Tuning a minibinder against a Streptomyces GntR family protein

The target is a regulatory GntR family protein from Streptomyces.

Target sequence: MPENKYDRPAHLKAIRMPGATTRNVARAREEFVRHIREGLADKRYTFGDILPTVTELRAQYAVPEDEIDSAIRELRTGGLLQLHDEYRDTYFLDPGADHHVKPEEREDLAQRVRKLEALCHDLAARVEALEGRAGWPGEARRRND

Starting binder: SETERNIRRLERNYRTGQSLVRRAKALKAAGVDPPLAQQLIDETKSFMADVAEVKAKLERLLQ

The predicted pose of the binder on its target:
């Protein structure tokens, strides 16, 4: 586990990240994820390339640590990153083992998208209802100011 | 493509989730039904994790 790992050696250089072009946290997170995917697809990055630390990525993209953690989990689920077994806070690019998405799994994913969209509306309605009990303006009104 | 459209939908859903977590945290901090506000925070974070997972799998379809 992390307690038994070593600090990353100074000579172990990470890939250079461009940073975010926006101050919007959600879009900056999207830019980070997209940059990694595109860099691997375009062969600018390859297997074994070292990702900057979470601390460095937070600074480069101006996003909270939990959003960087989430983005890293997304990239790992996509088969693009692996946690280094020797060094703390160190991920390397591993553009995935050969995984097929079966036709029935593809159809299942489309159904999951629809269910998630419905859940999104339900959560939004419940937050808005609680804001209403407090006499607070809704998110849409605040954004339109 | 339909896959690309679904990816964009999930990106929007994730952004909505971030807004909902922020708003629910503000309600909790203000003392507005803290247990319900916390429940909404937890549920929305779980939702966001699911969104990111499905998005990652859809991205694999684009190769």
């Amino acid at each position: 586990m992390p307690e038994n790992k070593y600090d990353r050696p100074a000579h172990l250089k990470a890939i250079r990240m461009p940073g975010a072009t926006t101050r919007n946290v959600a879009r900056a997170r999207e830019e980070f994820v997209r940059h990694i995917r595109e860099g691997l697809a375009d062969k600018r990055y390859t297997f074994g390339d070292i990702l900057p630390t979470v601390t460095e990525l937070r600074a480069q993209y101006a996003v909270p640590e939990d959003e960087i953690d989430s983005a890293i989990r997304e990239l790992r689920t996509g088969g693009l990153l692996q946690l280094h077994d020797e060094y703390r806070d160190t991920y390397f690019l591993d553009p995935g083992a050969d995984h097929h998405v079966k036709p029935e799994e593809r159809e299942d994913l489309a159904q999951r998208v629809r269910k998630l969209e419905a859940l999104c509306h339900d959560l939004a309605a419940r937050v808005e209802a609680l804001e209403g009990r407090a006499g607070w303006p809704g998110e849409a009104r605040r954004r339109n100011d | 493509s339909e896959t690309e459209r679904n990816i964009r939908r999930l990106e929007r859903n994730y952004r909505t989730g971030q807004s909902l977590v922020r708003r629910a945290k503000a309600l909790k901090a203000a003392g507005v039904d803290p247990p319900l506000a916390q429940q909404l925070i937890d549920e929305t974070k779980s939702f966001m994790a699911d969104v990111a997972e499905v998005k990652a799998k859809l991205e694999r379809l684009l190769q």

Every structure and outcome here is a computed prediction of the interface, and none comes from an experiment.

Problem: Round 1 takes the starting binder as the reference, the design to beat. Leu10, in its first helix, touches target Val113, and Glu43, in its second, forms a salt bridge with target Arg126. What does Leu10→Trp/Glu43→Met do?

Solution: Predicted binding is about the same, so the reference stays. Trp10 adds target Leu116, and Met43 trades the salt bridge for contact with target Leu123. Hydrophobic gains may offset the lost charge pair.

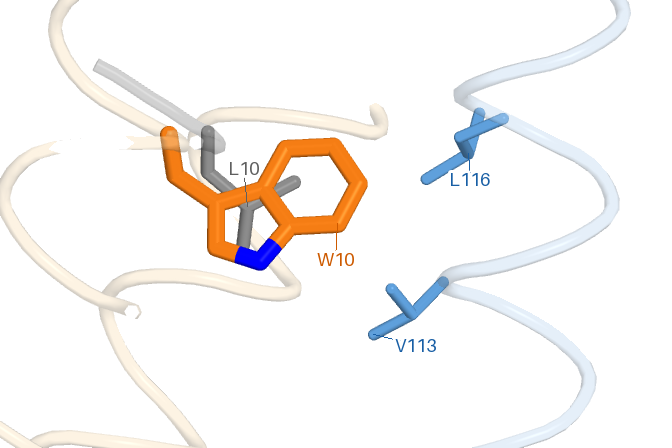
Leu10→Trp beside target Val113 and Leu116, with the old side chain gray, the new one orange and target residues blue. Here and below, any dashes link polar atoms that lie close in one sampled model; the discussion ignores those that don't recur across predictions.

Problem: Round 2 tries Leu10→Phe/Ala37→Glu. Leu10 meets target Val113, while Ala37, in the second helix, grazes target Leu130. How does the pair fare?

Solution: The modelled interface holds level, and neither mutation is kept. Phe10 extends to target Leu116 and Glu117, while Glu37 remains peripheral. Binder Asn6 and Val51 lose contacts in the same patch, perhaps cancelling the gain.

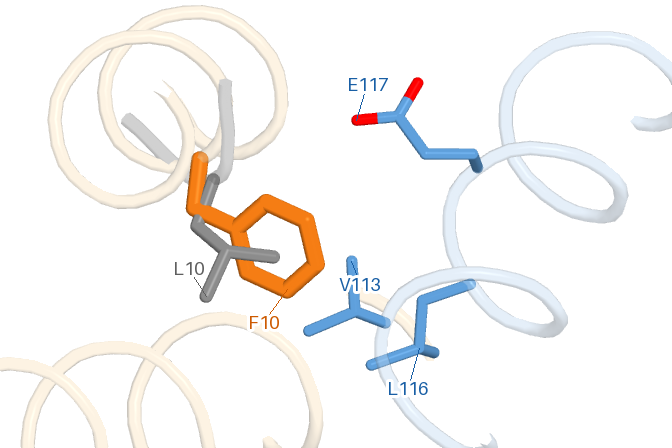
Leu10→Phe with target Val113, Leu116 and Glu117.

Problem: In the binder's second helix, Leu40 lies against target Arg126 and Val127, and Leu58 against target Leu109. What comes of Leu40→Phe/Leu58→Ile in round 3?

Solution: Predicted binding hardly moves, and the reference stands. Phe40 adds target Leu123, and Ile58 keeps the same partner. Both sites seem to tolerate these hydrophobic substitutes.

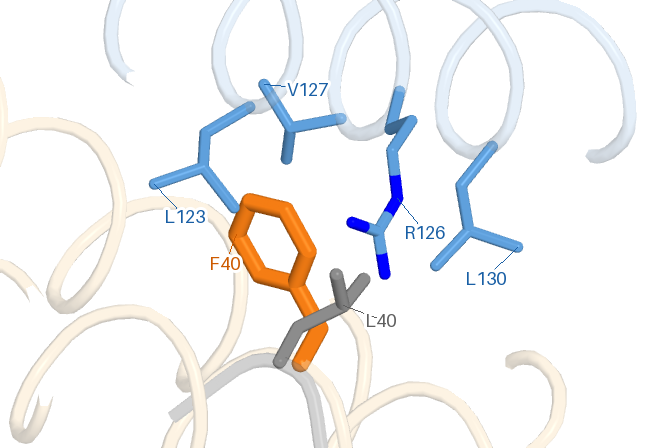
Leu40→Phe among target Leu123, Arg126, Val127 and Leu130.

Problem: Round 4 brings Ala37→Leu/Glu43→Ala, at the edge of target Leu130 and at the salt bridge to target Arg126. Which way does the prediction go?

Solution: It stays roughly where it was, so both are dropped. Leu37 reaches target Leu130 as binder Val32 loses it, and Ala43 only skims target Leu123. Again, the salt bridge looks dispensable.

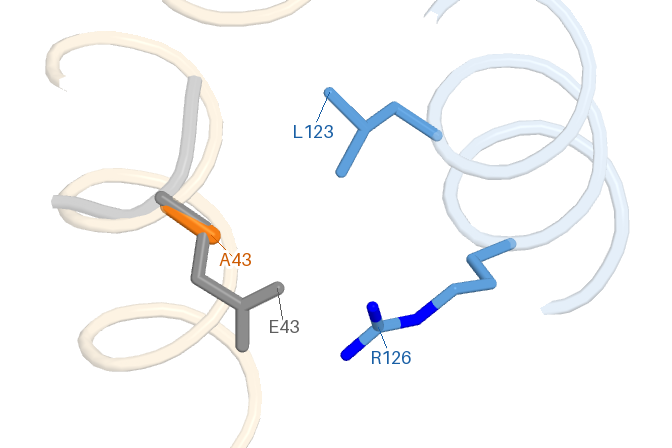
Glu43→Ala near target Leu123 and Arg126.

Problem: Toward the binder's C-terminus, Val54 touches target Arg112 and Leu116, and Leu61 touches target Val101 and Arg106. What does round 5's Val54→Asn/Leu61→Val change?

Solution: The modelled interface is no better or worse, leaving the reference in place. Both positions keep their partners. Asn54 also hydrogen-bonds to the backbone of target Leu109, which may compensate for binder Glu53 losing its salt bridge to target Arg112.

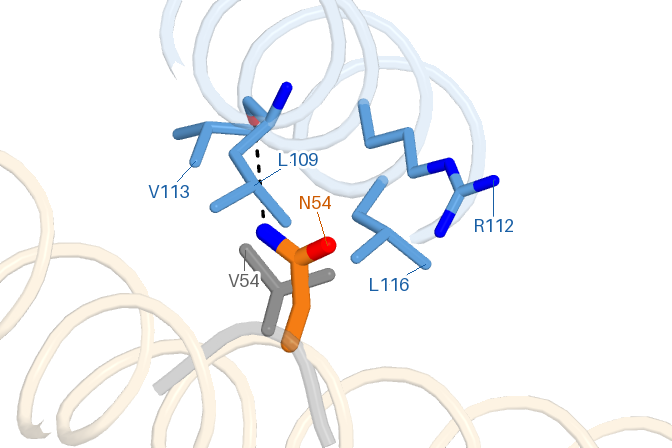
Val54→Asn with target Leu109, Arg112, Val113 and Leu116.

Problem: Ala26, in the first helix, contacts target Trp136, and Phe47, in the second, covers target Leu116, Leu119, Cys120 and Leu123. What follows from Ala26→Tyr/Phe47→Val in round 6?

Solution: Predicted binding is essentially unchanged, and the pair is set aside. Tyr26 finds no lasting partner, and Val47 retains only target Leu119 and Leu123. The contacts do not explain why these losses cost so little.

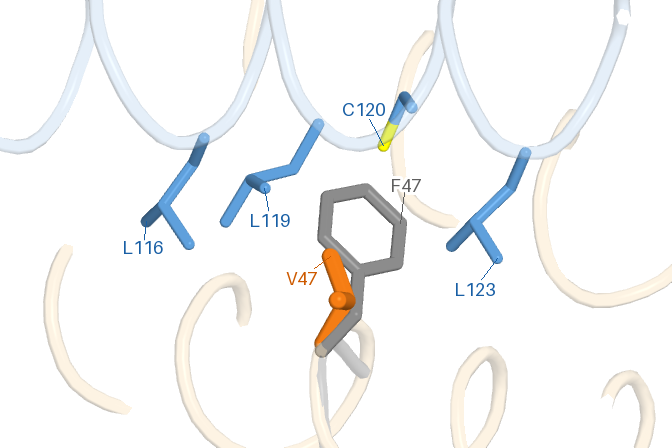
Phe47→Val facing target Leu116, Leu119, Cys120 and Leu123.

Problem: Round 7 makes Leu36→Phe/Glu53→Pro in the second helix. Leu36 rests on target Leu130, and Glu53 pairs with target Arg112. What is the effect?

Solution: The modelled interface improves, and this design becomes the reference. Phe36 stays on target Leu130, while Pro53 meets a different surface, target Gly48 and Phe92. Binder Tyr14 loses target Arg29, Glu67 and Ser70, and binder Leu10, Arg12 and Asn13 gain contacts at target Leu116 or Glu117. This suggests a rearranged complex, with proline's compact, nonpolar ring suiting its new neighbors, though the mutations' contributions cannot be separated.

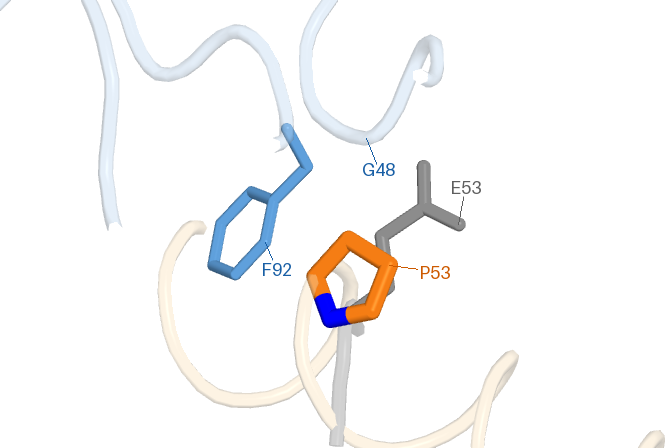
Glu53→Pro by target Gly48 and Phe92, with the old binder laid onto the new pose.

Problem: Binder Leu40 still contacts target Arg126 and Val127, and Glu43 still pairs with that arginine. How does Leu40→Trp/Glu43→Tyr perform in round 8?

Solution: Predicted binding is far weaker, and the pair is discarded. Trp40 gains target Leu123 but loses Val127, as does binder Arg23, while Tyr43 makes little contact. Since earlier rounds tolerated Phe40 and the loss of Glu43, tryptophan's extra bulk is a plausible cause.

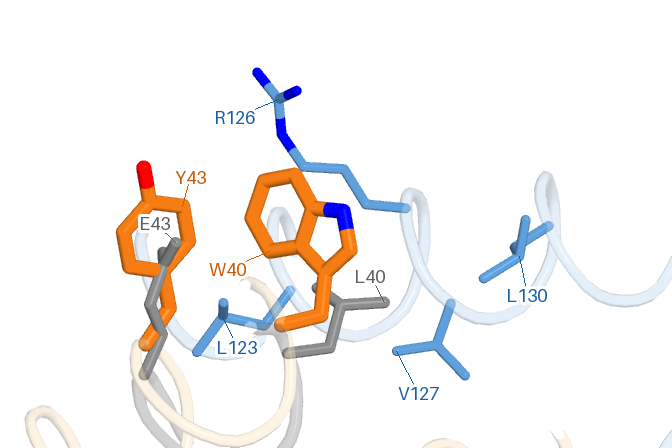
Leu40→Trp/Glu43→Tyr with target Leu123, Arg126, Val127 and Leu130.

Problem: Leu10 now touches target Val113 and Leu116, and Thr44, in the second helix, brushes target Leu123. What happens with Leu10→Trp/Thr44→Glu in round 9?

Solution: The modelled interface deteriorates sharply, so the reference is retained. Trp10 keeps only a faint contact with target Val113, and Glu44 sits against target Leu123. A charge beside leucine is probably costly. Trp10 was tolerated in round 1, but may fit the rearranged complex less well.

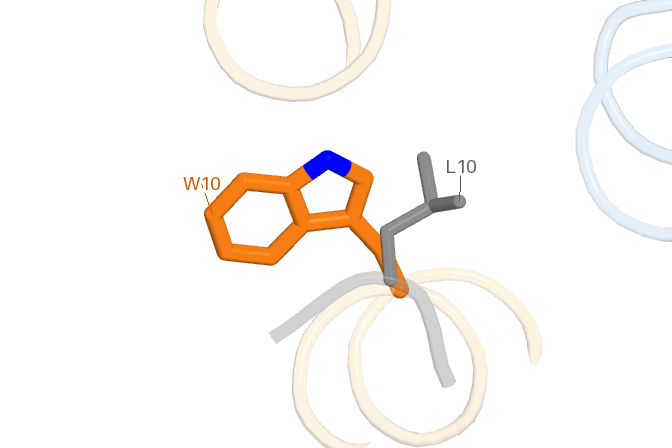
Leu10→Trp, with the old binder laid onto the new pose and no target residue close enough to draw.

Problem: Round 10 tests Leu27→Phe/Leu61→Gly. Leu27, in the first helix, meets target Leu130, Glu131 and Trp136, and Leu61 meets target Val101 and Arg106. What results?

Solution: The pair is predicted to weaken binding and is not kept. Phe27 adds target Ala134, but Val32, in the binder's loop, loses both that residue and Leu130. Gly61 nearly leaves the interface. Either crowding by the ring or the missing side chain at 61, where valine sufficed, could be responsible.

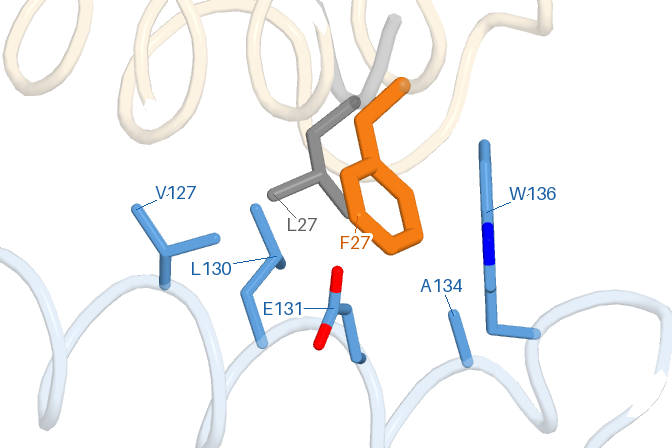
Leu27→Phe among target Val127, Leu130, Glu131, Ala134 and Trp136.

Problem: Arg23, in the first helix, lies along target Val127 and forms a salt bridge with target Glu131, while Ala37 grazes target Leu130. Where does Arg23→Ala/Ala37→Asn lead in round 11?

Solution: Predicted binding is much weaker, and the reference stays. Ala23 scarcely reaches either partner, and Asn37 remains marginal. Position 37 has already accepted Glu and Leu, so the likelier cause is losing arginine, which supplies both a long nonpolar stem and a complementary charge.

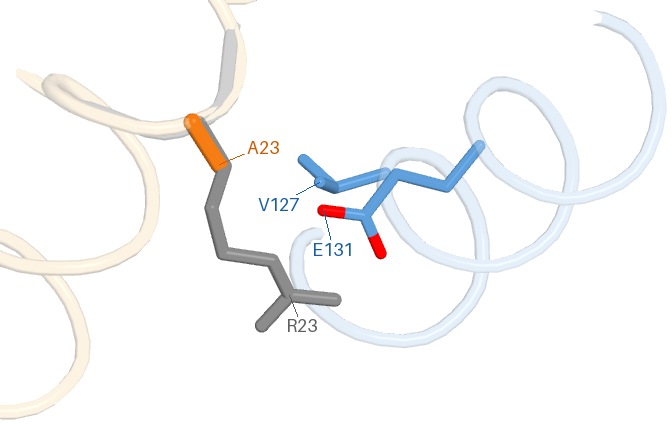
Arg23→Ala near target Val127 and Glu131, with the old binder laid onto the new pose.

Problem: Round 12 applies Phe36→Leu/Lys57→Gly. Phe36 contacts target Leu130, and Lys57, in the second helix, touches target Phe47 and Leu109 near the like-charged target Arg112. What is the net result?

Solution: The modelled interface is comparable, and the reference carries on. Leu36 keeps its partner, while Gly57 gives up most of lysine's contact, perhaps offset by relief from charge repulsion. The result hints that Pro53 mattered more than Phe36 in round 7.

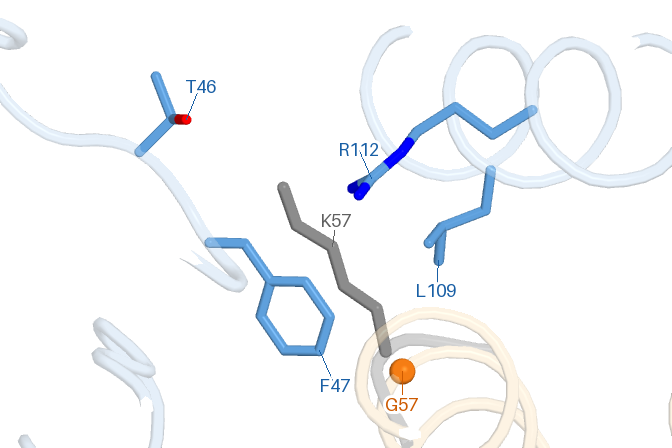
Lys57→Gly with target Thr46, Phe47, Leu109 and Arg112.

Problem: Tyr14, in the first helix, now just reaches target Glu86, and Lys57 lies against target Phe47 and Leu109. What does Tyr14→Asp/Lys57→Arg do in round 13?

Solution: Predicted binding is weaker, so neither goes forward. Arg57 forms salt bridges with target Asp94 and Glu105, but Asp14 puts a negative charge near target Glu86, and binder Arg12 and Asn13 lose target Glu117. Repulsion and lost contacts may outweigh the new pairs.

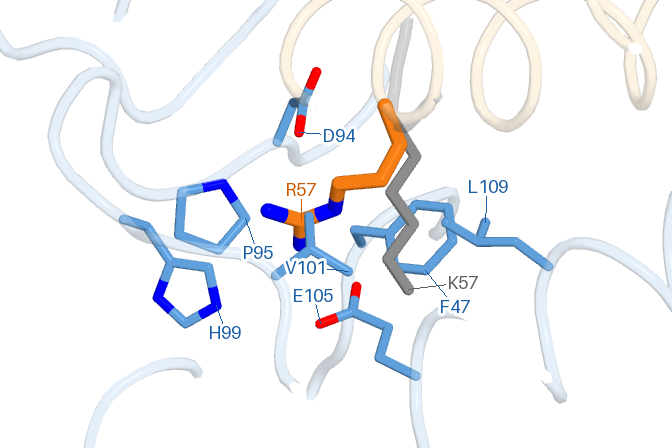
Lys57→Arg amid target Phe47, Asp94, Glu105 and Leu109.

Problem: Ser46, in the second helix, has no consistent partner, and Leu58 touches target Leu109. How does round 14's Ser46→Gln/Leu58→Met compare?

Solution: The modelled interface deteriorates, and the reference remains. Gln46 hydrogen-bonds to the backbone of target Lys13, and Met58 adds target Val113, while binder Leu10 loses target Leu116. The contacts are mostly gains and offer no clear explanation.

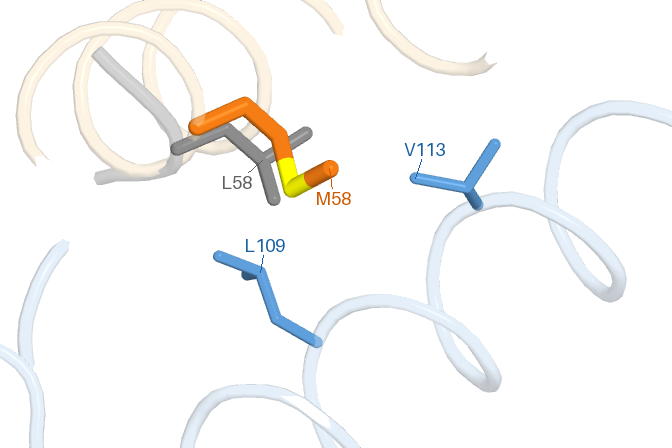
Leu58→Met beside target Leu109 and Val113.

Problem: Round 15 introduces Glu43→Tyr/Ala56→Tyr in the second helix. Glu43 pairs with target Arg126, and Ala56 skims target Phe92. What do the tyrosines do?

Solution: Predicted binding is about level, and neither is adopted. Tyr43 makes only glancing contacts, and Tyr56 reaches target Gln82. That Tyr43 is tolerated here points further toward Trp40 as the trouble in round 8.

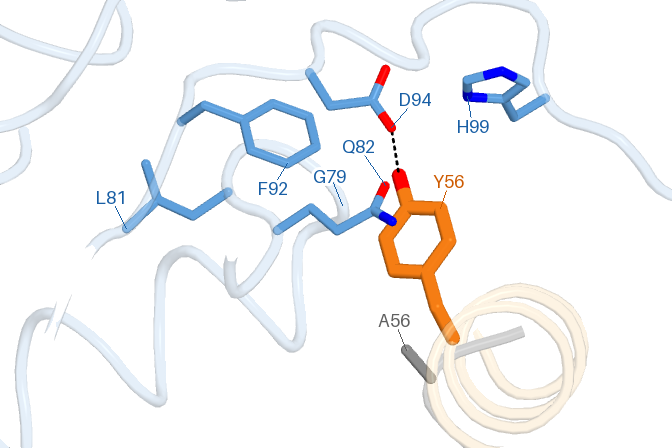
Ala56→Tyr near target Gln82, Phe92, Asp94 and His99.

Problem: Tyr14 sits at the fringe of target Glu86, and Lys45, in the second helix, has no stable partner. What about Tyr14→Phe/Lys45→Glu in round 16?

Solution: The pair is predicted to strengthen binding and becomes the reference. Phe14 settles against target Tyr6 and Glu86. Glu45 meets target Pro9 and makes a backbone hydrogen bond with target Tyr87. Binder Ala49 gains target Leu12, and binder Lys57 pairs with target Glu105. Closer engagement of the target's loops probably helps, though neither mutation can be credited alone.

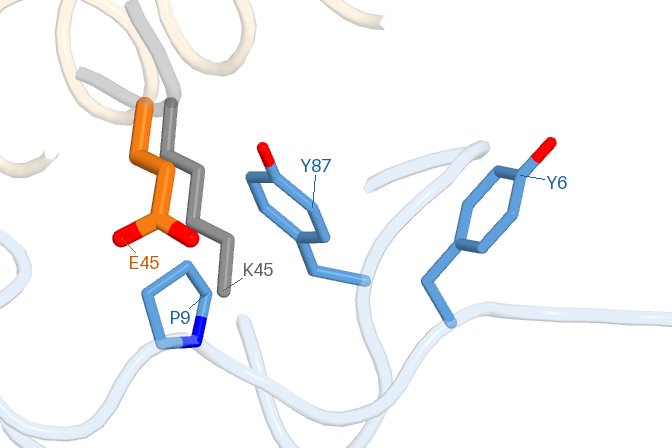
Lys45→Glu with target Tyr6, Pro9 and Tyr87.

The best design overall carries Tyr14→Phe/Leu36→Phe/Lys45→Glu/Glu53→Pro. Its interface is modelled with confidence, and its predicted binding is far stronger than the starting binder's.

Final binder: SETERNIRRLERNFRTGQSLVRRAKALKAAGVDPPFAQQLIDETESFMADVAPVKAKLERLLQ

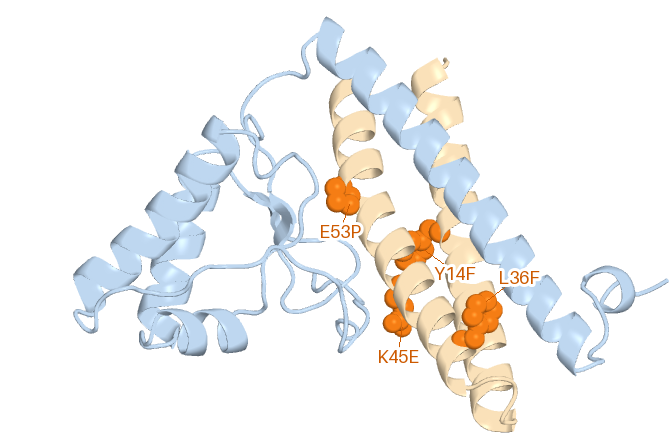
The final complex, with the target pale blue, the binder pale orange and side chains that differ from the start as orange spheres.

The predictions favor a hydrophobic face along the target helix from Leu109 to Leu130, supplied by binder Leu10, Leu20, Leu27, Leu40, Phe47 and Leu58, with Leu or Phe at 36 and Leu or Val at 61. They also favor a long, positive side chain at 23, reaching across target Val127 to Glu131. The improved designs add Pro53 against target Gly48 and Phe92, and Phe14 and Glu45 against the target's N-terminal loop. Binder positions 37 and 43 appear permissive.

Because mutations came in pairs, the cautions are inferences. The predictions argue against Trp at 40, Ala at 23, acidic residues at 14 or 44, and Phe27 together with Gly61, and they leave Trp10 in doubt. Extra contacts alone do not reliably strengthen predicted binding.